# Fitting an antibody to a bacterial thioesterase domain-containing protein

This site on a bacterial thioesterase domain-containing protein poses a problem of mixed chemistry. Acidic and basic side chains lie close together along its strands, beside a few leucines, a helix and the N-terminal loop. An antibody has to cover this surface while accommodating charges of both signs.

Target sequence: MTGLTREQTEEMKTSLFAPWVQDLNLTIEHAGADRAVVRMPFSERLTRVGGTVCGQAIMALADTSMVFLISGAFGEFRPMTTVTQTTSFMRAIAERDVIAEARLLKLGRTMAFGDVTIRADGEDAPAGHVSSTYAIIPQKG

Starting antibody Fv: VH: EVQLVESGGGLIQPGGSLRLSCVVSGFDIDNFNMSWIRQAPGKGLEWVSVILITGNTYYADSVKGRFTISRDSSQNTLYLQMNSLRAEDTAVYYCARLSYPLYAWGQGTLVTVSS VL: DIQMTQSPSPLSASVGDRVTITCQASQDVMIGLNWYQQKPGKAPKLLIHDASKLQAGVPSRFSGSGSGTDFTFTISSLQPEDIATYYCQQYQTAPSTFGGGTKVEIK

In silico complex, binder last:
């Protein structure tokens, strides 16, 4: 089976990520076989000077989204580690939930390549783009 | 210009075999999940099979053990091998990519299983 | 497999009527639900993805809502060109499965 159930995504949220990542209160809206959609609710605690959502939170959202993306492709969590993450911040986001849409570009035996498009909720134009590569840690039989 | 073109349908007796082909242009089939969907005359859409980006394959219970999905990366072609065909397999068979942002369907190929 | 139950089927309505079609999943599919329009002799056309997101070029009279197990598709003002069969499809969990379809006719 591929994709993740709501129960799987909720268990992953509480068991796999550092407490401060959990504090982002991410909502997994879709975790299918080749695509994931993750919502980071707006919080004043995420704003930088100037009232916009900080880049650190956006980067954390993107990195976390890739974990759900890759796990959805396998239908379960697989141990993995980030190899590269490159973020382009194209537009500021203020006072809106942030939507990350992660998409697989290639899934190999030991490496996964994907991108994440960042948008303010309700807007189609991207506010950021993330290119990411993950190492998939081999599963012992 | 995305294009999915199915072929290989036809008339076959029960118990027979057919292989459907779907030639794809506009994207690399290895990078997306690829599906076969069928529609019996006058009936609804029924999922048949999927081959995932991982290479894993899944089948509807009604075809499990009789149908095999596969792909040939060098020809960018998806296949459905259909064995032990039954009257209830009569349908138009569609090749589809059902992944955002591009959802694409072929025009279908008719398989008729009849004595 | 996740069973998708779609209603009503069939449906007759007048031009200008509000048309509502529902789709129920046997298990939670989050927002992983599509709506398709299929005209006779044609392949299905995707209208709505992620339960509520309109595809580019799709008229705004079409809308979708819901999450989890209960989903609704609405045509706010039925037009003659909307005669078709409409299908829901979940894609949250493989295998991806379809509702039985709702044939919409104008009377």
């Amino acid at each position: 089976m591929t994709g993740l159930t709501r129960e799987q995504t909720e268990e992953m949220k509480t068991s796999l990520f550092a407490p401060w990542v959990q504090d982002l209160n991410l909502t997994i809206e879709h975790a299918g076989a080749d695509r994931a959609v993750v919502r980071m609710p707006f919080s004043e605690r995420l704003t930088r000077v100037g009232g916009t959502v900080c880049g650190q939170a956006i980067m954390a959202l993107a990195d976390t989204s890739m974990v759900f993306l890759i796990s959805g492709a396998f239908g379960e969590f697989r141990p993995m580690t980030t190899v590269t993450q490159t973020t382009s911040f194209m537009r500021a986001i203020a006072e809106r939930d942030v939507i990350a849409e992660a998409r697989l570009l290639k899934l190999g035996r030991t490496m996964a390549f994907g991108d994440v498009t960042i948008r303010a909720d309700g807007e189609d134009a991207p506010a950021g783009h993330v290119s990411s590569t993950y190492a998939i840690i081999p599963q012992k039989g | 210009e995305v294009q999915l073109v199915e072929s290989g349908g036809g008339l076959i007796q029960p118990g027979g075999s057919l292989r459907l082909s779907c030639v794809v242009s506009g994207f690399d089939i290895d990078n997306f999940n690829m599906s076969w969907i069928r529609q019996a005359p006058g009936k609804g859409l029924e999922w048949v099979s999927v081959i995932l980006i991982t290479g894993n394959t899944y089948y509807a219970d009604s075809v499990k053990g009789r149908f095999t999905i596969s792909r040939d990366s060098s020809q960018n072609t998806l296949y459905l091998q259909m064995n032990s065909l039954r009257a209830e397999d009569t349908a138009v068979y569609y090749c589809a990519r059902l992944s955002y942002p591009l959802y694409a369907w072929g025009q279908g190929t008719l398989v008729t299983v009849s004595s | 497999d996740i069973q998708m139950t779609q209603s009503p089927s069939p449906l007759s309505a007048s031009v200008g009527d509000r048309v509502t079609i529902t789709c129920q999943a046997s298990q939670d599919v989050m927002i992983g639900l599509n709506w398709y329009q299929q005209k006779p002799g044609k392949a299905p056309k995707l209208l709505i993805h992620d339960a509520s997101k309109l595809q580019a070029g799709v008229p705004s009279r079409f809308s979708g809502s819901g999450s989890g197990t209960d989903f609704t598709f609405t045509i706010s003002s039925l037009q003659p060109e909307d005669i078709a069969t409409y299908y829901c499809q979940q894609y949250q969990t493989a295998p991806s499965t379809f509702g039985g379809g709702t044939k919409v006719e104008i009377k």

Residues are numbered sequentially along each chain, not by an antibody numbering scheme. Every structure here, and every verdict on binding, comes from computation rather than measurement. Each variant is made from and compared with the parent, the best design so far.

## 1. Light-chain G32V

Light-chain G32, in CDR-L1, just grazes target H30. Would G32V make the binder better?

Result: Probably not; predicted binding is far worse. The antibody has no reliable placement on the target, perhaps because a branched side chain crowds a spot that suits glycine.

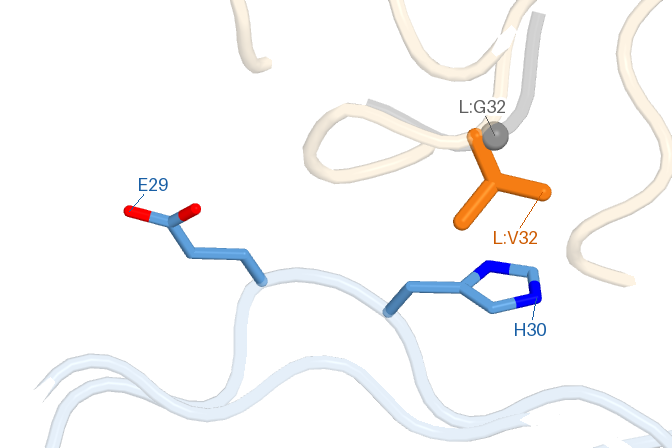
Light-chain G32V near target E29 and H30, with the old side chain gray, the new one orange and target residues blue. Dashes in these pictures mark polar contacts in a single prediction; some don't hold up in repeat predictions, and the text doesn't count them.

## 2. Light-chain P95A

Light-chain P95, in CDR-L3, makes no consistent target contact. Is P95A affinity-enhancing, affinity-reducing or neutral?

Result: Affinity-enhancing, as predicted, and the swap is carried forward. Alanine makes no consistent contact either, and light-chain D50 now lies near the like charge of target E101. The contacts do not explain the gain; removing proline may let the loop settle differently.

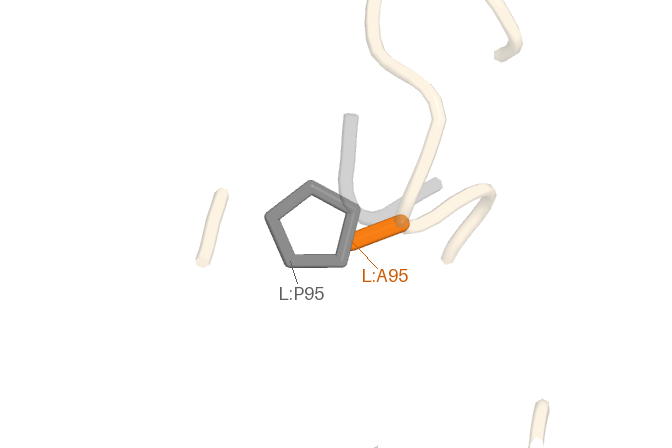
Light-chain P95A, with no target residue close enough to draw.

## 3. Heavy-chain I53W

Heavy-chain I53, in CDR-H2, rests against target L104. Is I53W harmful or helpful to the complex?

Result: Very harmful in the prediction, which gives no dependable binding arrangement. Tryptophan is hydrophobic too, but its broad rings probably cannot fit where isoleucine does.

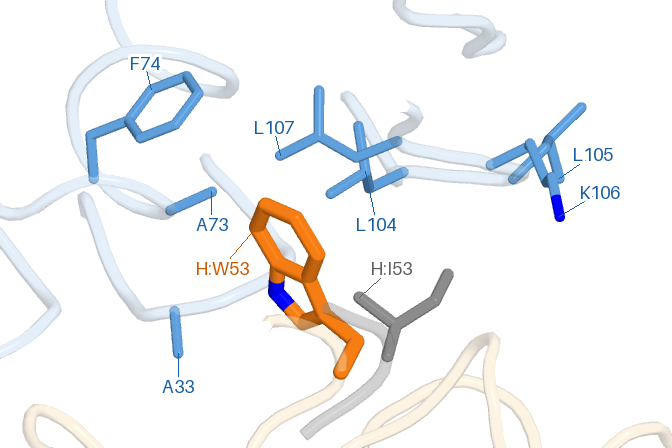
Heavy-chain I53W beside target F74, L104, K106 and L107.

## 4. Heavy-chain Y100F

Heavy-chain Y100, in CDR-H3, lies against target R35. How would Y100F change the interaction?

Result: It likely would not change it, and the parent stays. Phenylalanine keeps the contact with R35, suggesting that the tyrosine hydroxyl adds little.

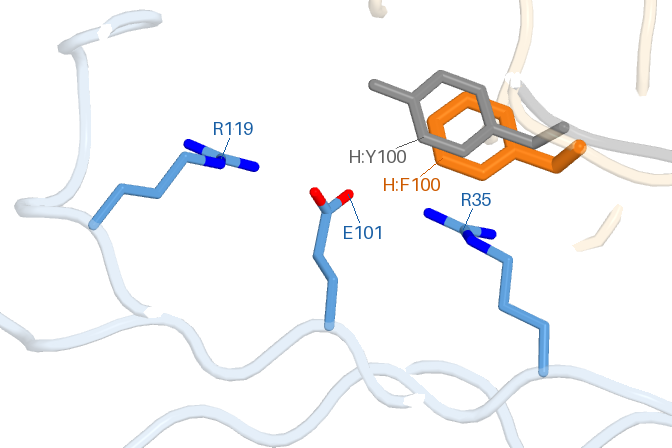
Heavy-chain Y100F near target R35, E101 and R119.

## 5. Heavy-chain N31I/Y100E with light-chain Y91L

Heavy-chain N31, in CDR-H1, skims target L104 and L105, and heavy-chain Y100 meets R35. Light-chain Y91, in CDR-L3, leans on target H30. Would N31I/Y100E/Y91L cost the binder its grip?

Result: Yes, its predicted grip loosens. Heavy-chain I31 grazes target R103, and heavy-chain E100 contacts R35 without forming a salt bridge. Light-chain L91 hardly reaches target H30, while light-chain M30 gains contact with T9. Losing the ring against arginine may hurt, but no single swap can be blamed.

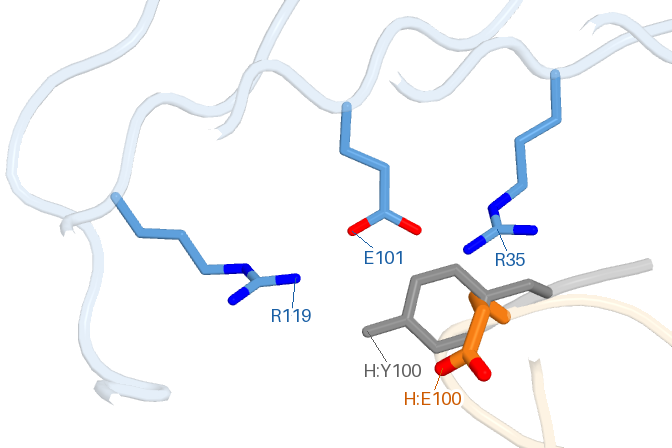
Heavy-chain Y100E near target R35, E101 and R119.

## 6. Light-chain I31Q

Light-chain I31, in CDR-L1, presses on target E29, and their backbones share a hydrogen bond. Imagine the parent with only I31Q changed. How would affinity compare?

Result: Predicted affinity is much lower, with no trustworthy model of the complex. Flexible, polar glutamine may support this close backbone pairing less well than compact isoleucine.

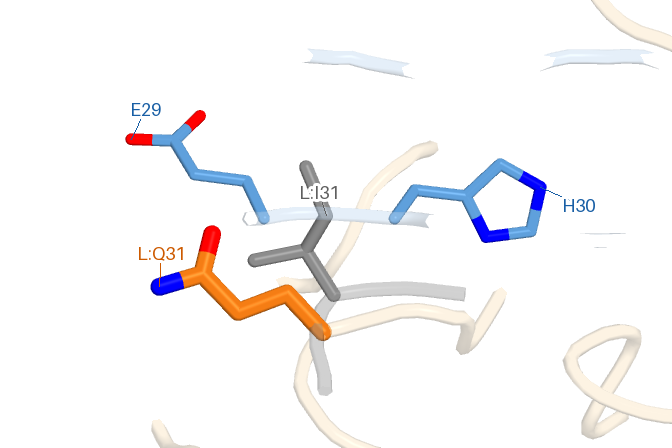
Light-chain I31Q beside target E29 and H30.

## 7. Light-chain Q92D

Light-chain Q92, in CDR-L3, hydrogen-bonds to target H30 and the backbone of L4 and A31. Would Q92D improve the binder?

Result: Probably not; it looks far worse, and no convincing complex emerges. Aspartate is shorter and lacks glutamine's hydrogen-bond donor, so it probably cannot sustain this network.

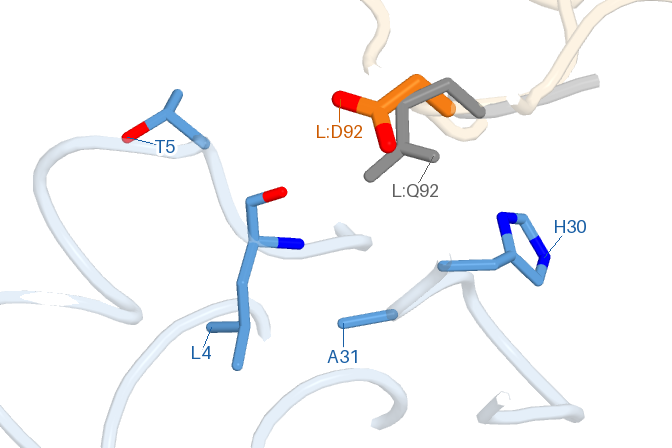
Light-chain Q92D among target L4, T5, H30 and A31.

## 8. Light-chain M30F

Light-chain M30, in CDR-L1, sits against target R6 and E29. How should M30F be categorised for affinity?

Result: It is predicted to enhance affinity and joins the parent. Phenylalanine keeps both contacts and adds target T5 and H30. Light-chain Q92 gains a backbone hydrogen bond with target A33, and light-chain D50 no longer sits close to E101. The ring plausibly fills the space between helix and strand better.

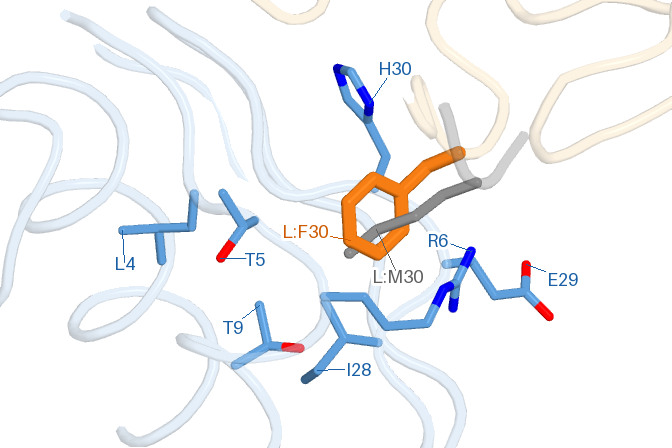
Light-chain M30F among target T5, R6, E29 and H30.

## 9. Heavy-chain N31D

Heavy-chain N31 makes only glancing contact with target L105 and K106. Does N31D help or harm the complex?

Result: Neither; it is computed to be roughly neutral and is not kept. Aspartate forms a salt bridge with K106, but light-chain D50 again approaches target E101. A bridge at the interface's edge may barely repay the water it displaces.

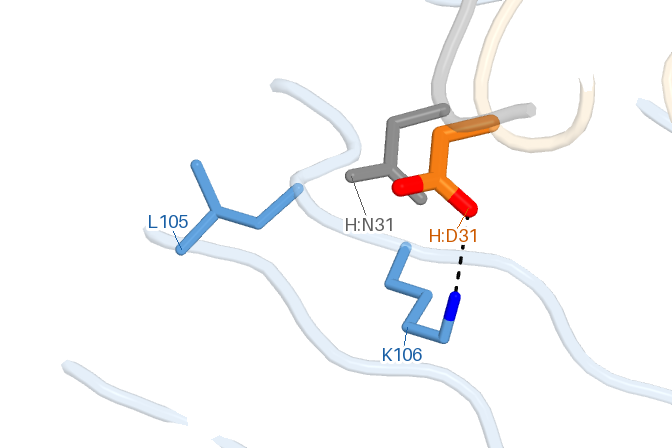
Heavy-chain N31D beside target L105 and K106.

## 10. Light-chain I31Y

Light-chain I31 rests on target E29. What would I31Y do to the interaction?

Result: It is expected to weaken it greatly, leaving the antibody's placement uncertain. With glutamine also faring badly, the position seems to need isoleucine's compact, nonpolar shape.

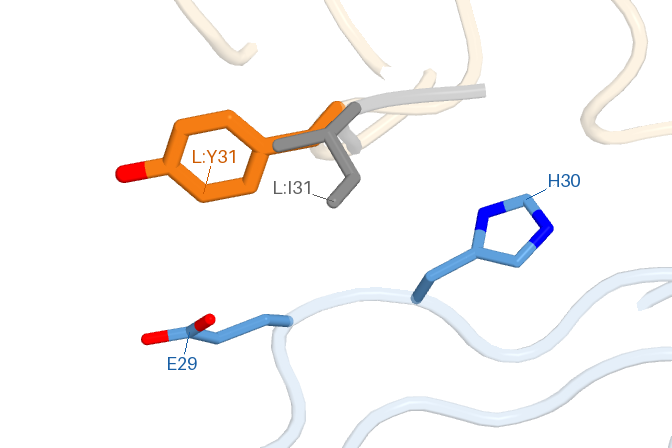
Light-chain I31Y beside target E29 and H30.

## 11. Light-chain Y91D

Light-chain Y91 lies against target H30. Would the Y91D variant lose grip?

Result: No, its modelled grip tightens, and it becomes the parent. Aspartate only brushes target H30 and A33. Light-chain Q92 loses its hydrogen bond to H30, and light-chain A94 stops packing against target T2. These contacts leave the improvement unexplained.

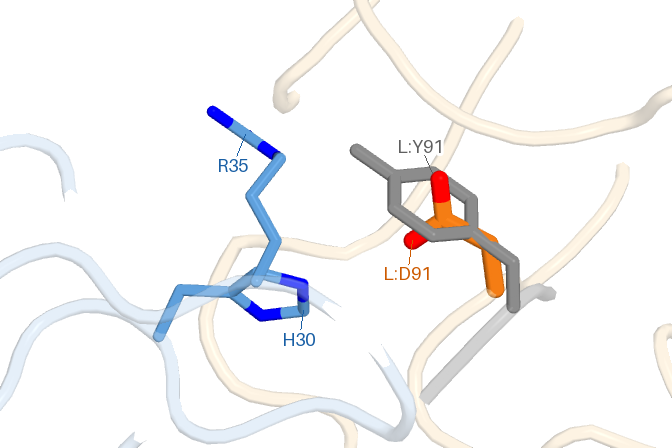
Light-chain Y91D near target H30 and R35.

## 12. Light-chain A95D

Light-chain A95 lightly touches target M1. With A95D as the only difference, how would affinity compare?

Result: Predicted affinity is comparable, so alanine stays. Aspartate makes fuller contact with M1, but the target's very tip may be too mobile to reward it.

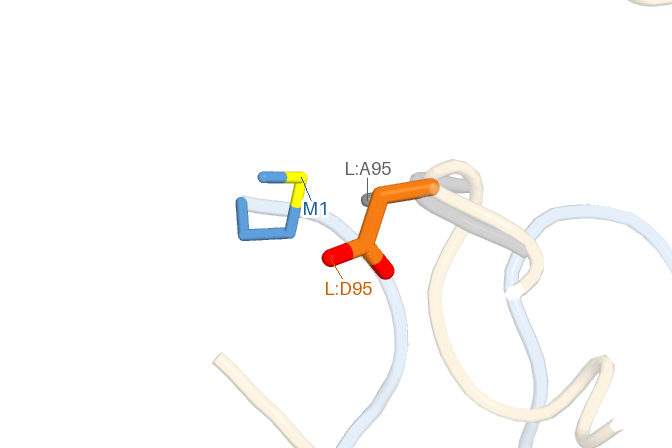
Light-chain A95D beside target M1.

## 13. Heavy-chain N33D/L52V with light-chain G32F

Heavy-chain N33, in CDR-H1, grazes target A33 and D34, and heavy-chain L52, in CDR-H2, grazes T2. Light-chain G32 skims target H30. Would N33D/L52V/G32F make a better binder?

Result: Probably not; it is predicted to be far worse. Heavy-chain D33 and V52 stay in faint contact with target A33 and T2, respectively. Light-chain F32 presses on target H30, A31, G32 and R35, but light-chain F30 loses target I28, and light-chain I31 loses its backbone bond to E29. The new ring may pry CDR-L1 away, consistent with G32V, though its effect is not isolated.

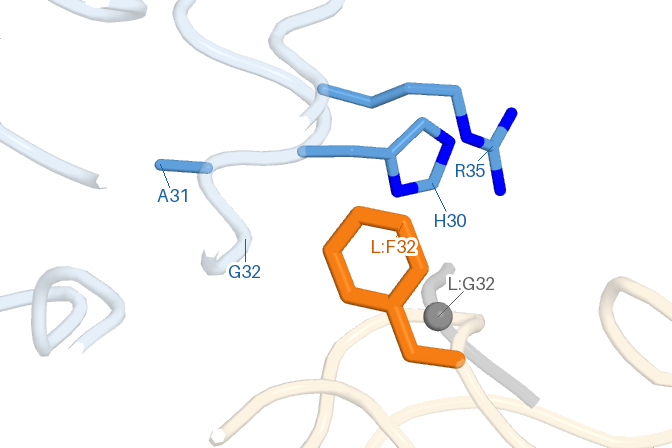
Light-chain G32F against target H30, A31, G32 and R35.

## 14. Light-chain V29W/K53D/D91Y

Light-chain V29, in CDR-L1, brushes target H30. Light-chain K53, in CDR-L2, lies near the like charge of target R119, and light-chain D91 grazes H30 and A33. Does V29W/K53D/D91Y enhance, reduce or preserve affinity?

Result: It sharply reduces predicted affinity, and no credible complex forms. D91Y undoes an earlier gain and tryptophan may distort CDR-L1, but the three effects cannot be separated.

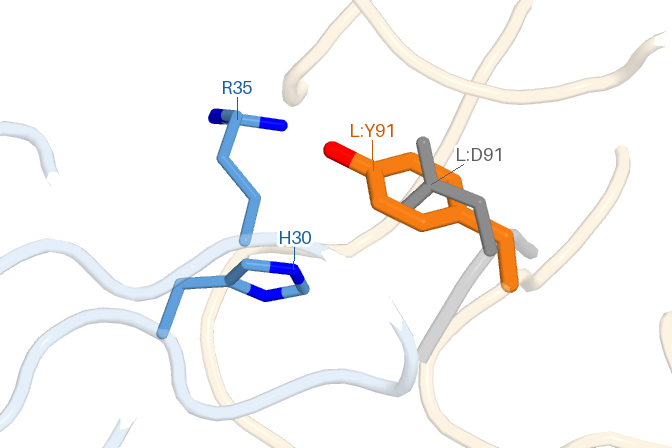
Light-chain D91Y near target H30 and R35.

## 15. Heavy-chain S99M with light-chain I31P/T93V

Heavy-chain S99, in CDR-H3, hydrogen-bonds to target D34. Light-chain I31 contacts target E29 and H30, with a backbone bond to E29, and light-chain T93, in CDR-L3, rests on M1. Is S99M/I31P/T93V helpful or harmful?

Result: Very harmful, by prediction, with no reliable bound structure. Methionine lacks serine's hydroxyl, and proline has no backbone NH to donate. Either could break a hydrogen bond, though neither is tested alone.

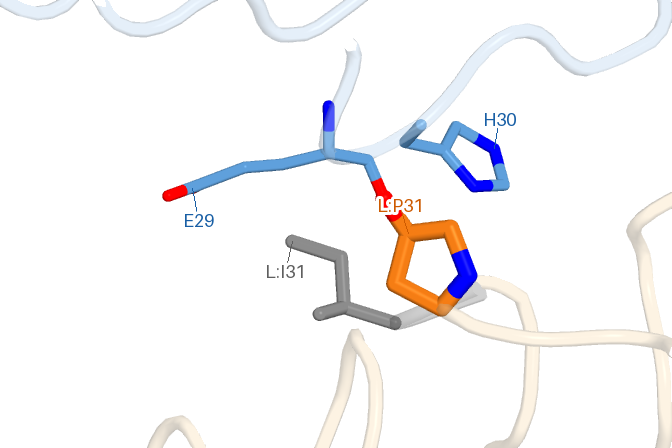
Light-chain I31P beside target E29 and H30.

## 16. Heavy-chain N31S/L52F/Y100F

Heavy-chain N31 skims target L105 and K106, heavy-chain L52 hardly reaches T2, and heavy-chain Y100 lies on R35. How would N31S/L52F/Y100F alter the interaction?

Result: It is predicted to strengthen it, and all three swaps are kept. Heavy-chain S31 has no lasting contact, F52 nestles against target T2, A33 and A73, and F100 meets both R35 and R103. Heavy-chain Y58 shifts from target M1 to T2. Light-chain A94 and Q92 gain packing on T2 and H30, respectively, while light-chain I31 loses its backbone bond to E29. Better filling by F52 is plausible, since Y100F alone looked neutral, but the credit belongs to the set.

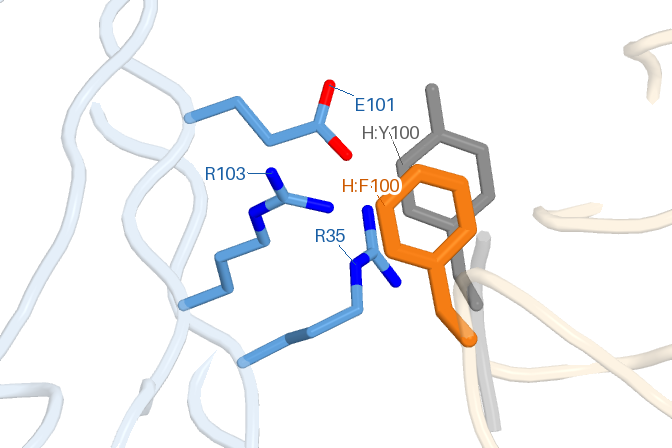
Heavy-chain Y100F near target R35, E101 and R103.

## 17. Light-chain D28E/D50L

Light-chain D28, in CDR-L1, packs against target R6 and forms a salt bridge with it. Light-chain D50, in CDR-L2, bridges to target R35. Would D28E/D50L loosen the binder's hold?

Result: No, the predicted hold tightens, and both swaps are adopted. Light-chain E28 keeps the R6 bridge, while L50 trades its bridge for packing on target H30 and R35. Light-chain G32 and H49 gain hydrogen bonds to H30 and R35, respectively, and light-chain Q92 stops packing on H30. Removing an acid that has approached target E101 may help, though neither swap is tested separately.

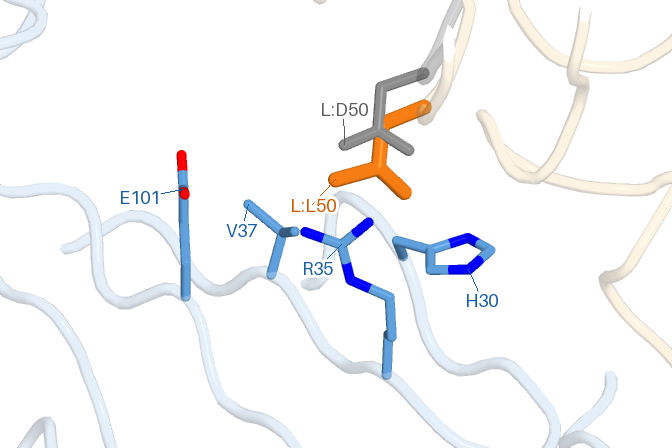
Light-chain D50L among target H30, R35, V37 and E101.

## What this target asks of a binder

The best design carries heavy-chain N31S/L52F/Y100F and light-chain D28E/M30F/D50L/Y91D/P95A. It is predicted to bind far better than the start, with a confidently modelled interface.

Final sequence: VH: EVQLVESGGGLIQPGGSLRLSCVVSGFDIDSFNMSWIRQAPGKGLEWVSVIFITGNTYYADSVKGRFTISRDSSQNTLYLQMNSLRAEDTAVYYCARLSFPLYAWGQGTLVTVSS VL: DIQMTQSPSPLSASVGDRVTITCQASQEVFIGLNWYQQKPGKAPKLLIHLASKLQAGVPSRFSGSGSGTDFTFTISSLQPEDIATYYCQQDQTAASTFGGGTKVEIK

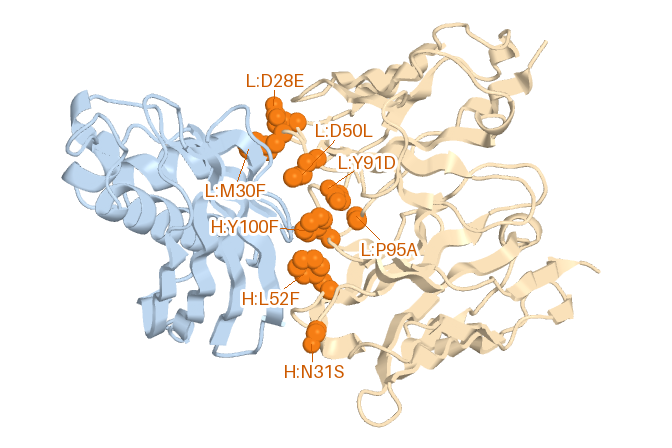
The final complex, with the target pale blue, the binder pale orange and side chains that differ from the start shown as orange spheres.

On the light chain, the predictions favor an acid at 28 for target R6, phenylalanine at 30 between helix and strand, and isoleucine at 31 and glycine at 32 beside target H30. Glutamine at 92 anchors the binder to the target's backbone. Leucine at 50 suits target H30 and R35, at least alongside E28. Aspartate at 91 and alanine at 95 are also favored, for reasons the contacts do not reveal.

On the heavy chain, they favor isoleucine at 53 against the target's leucines and an aromatic ring at 100 against R35. Phenylalanine at 52, by target T2, A33 and A73, is supported as part of a combination.

The predictions argue against enlarging light-chain G32 or heavy-chain I53, replacing light-chain I31, or exchanging light-chain Q92 for aspartate. An extra contact or salt bridge at the edge does not by itself raise predicted affinity.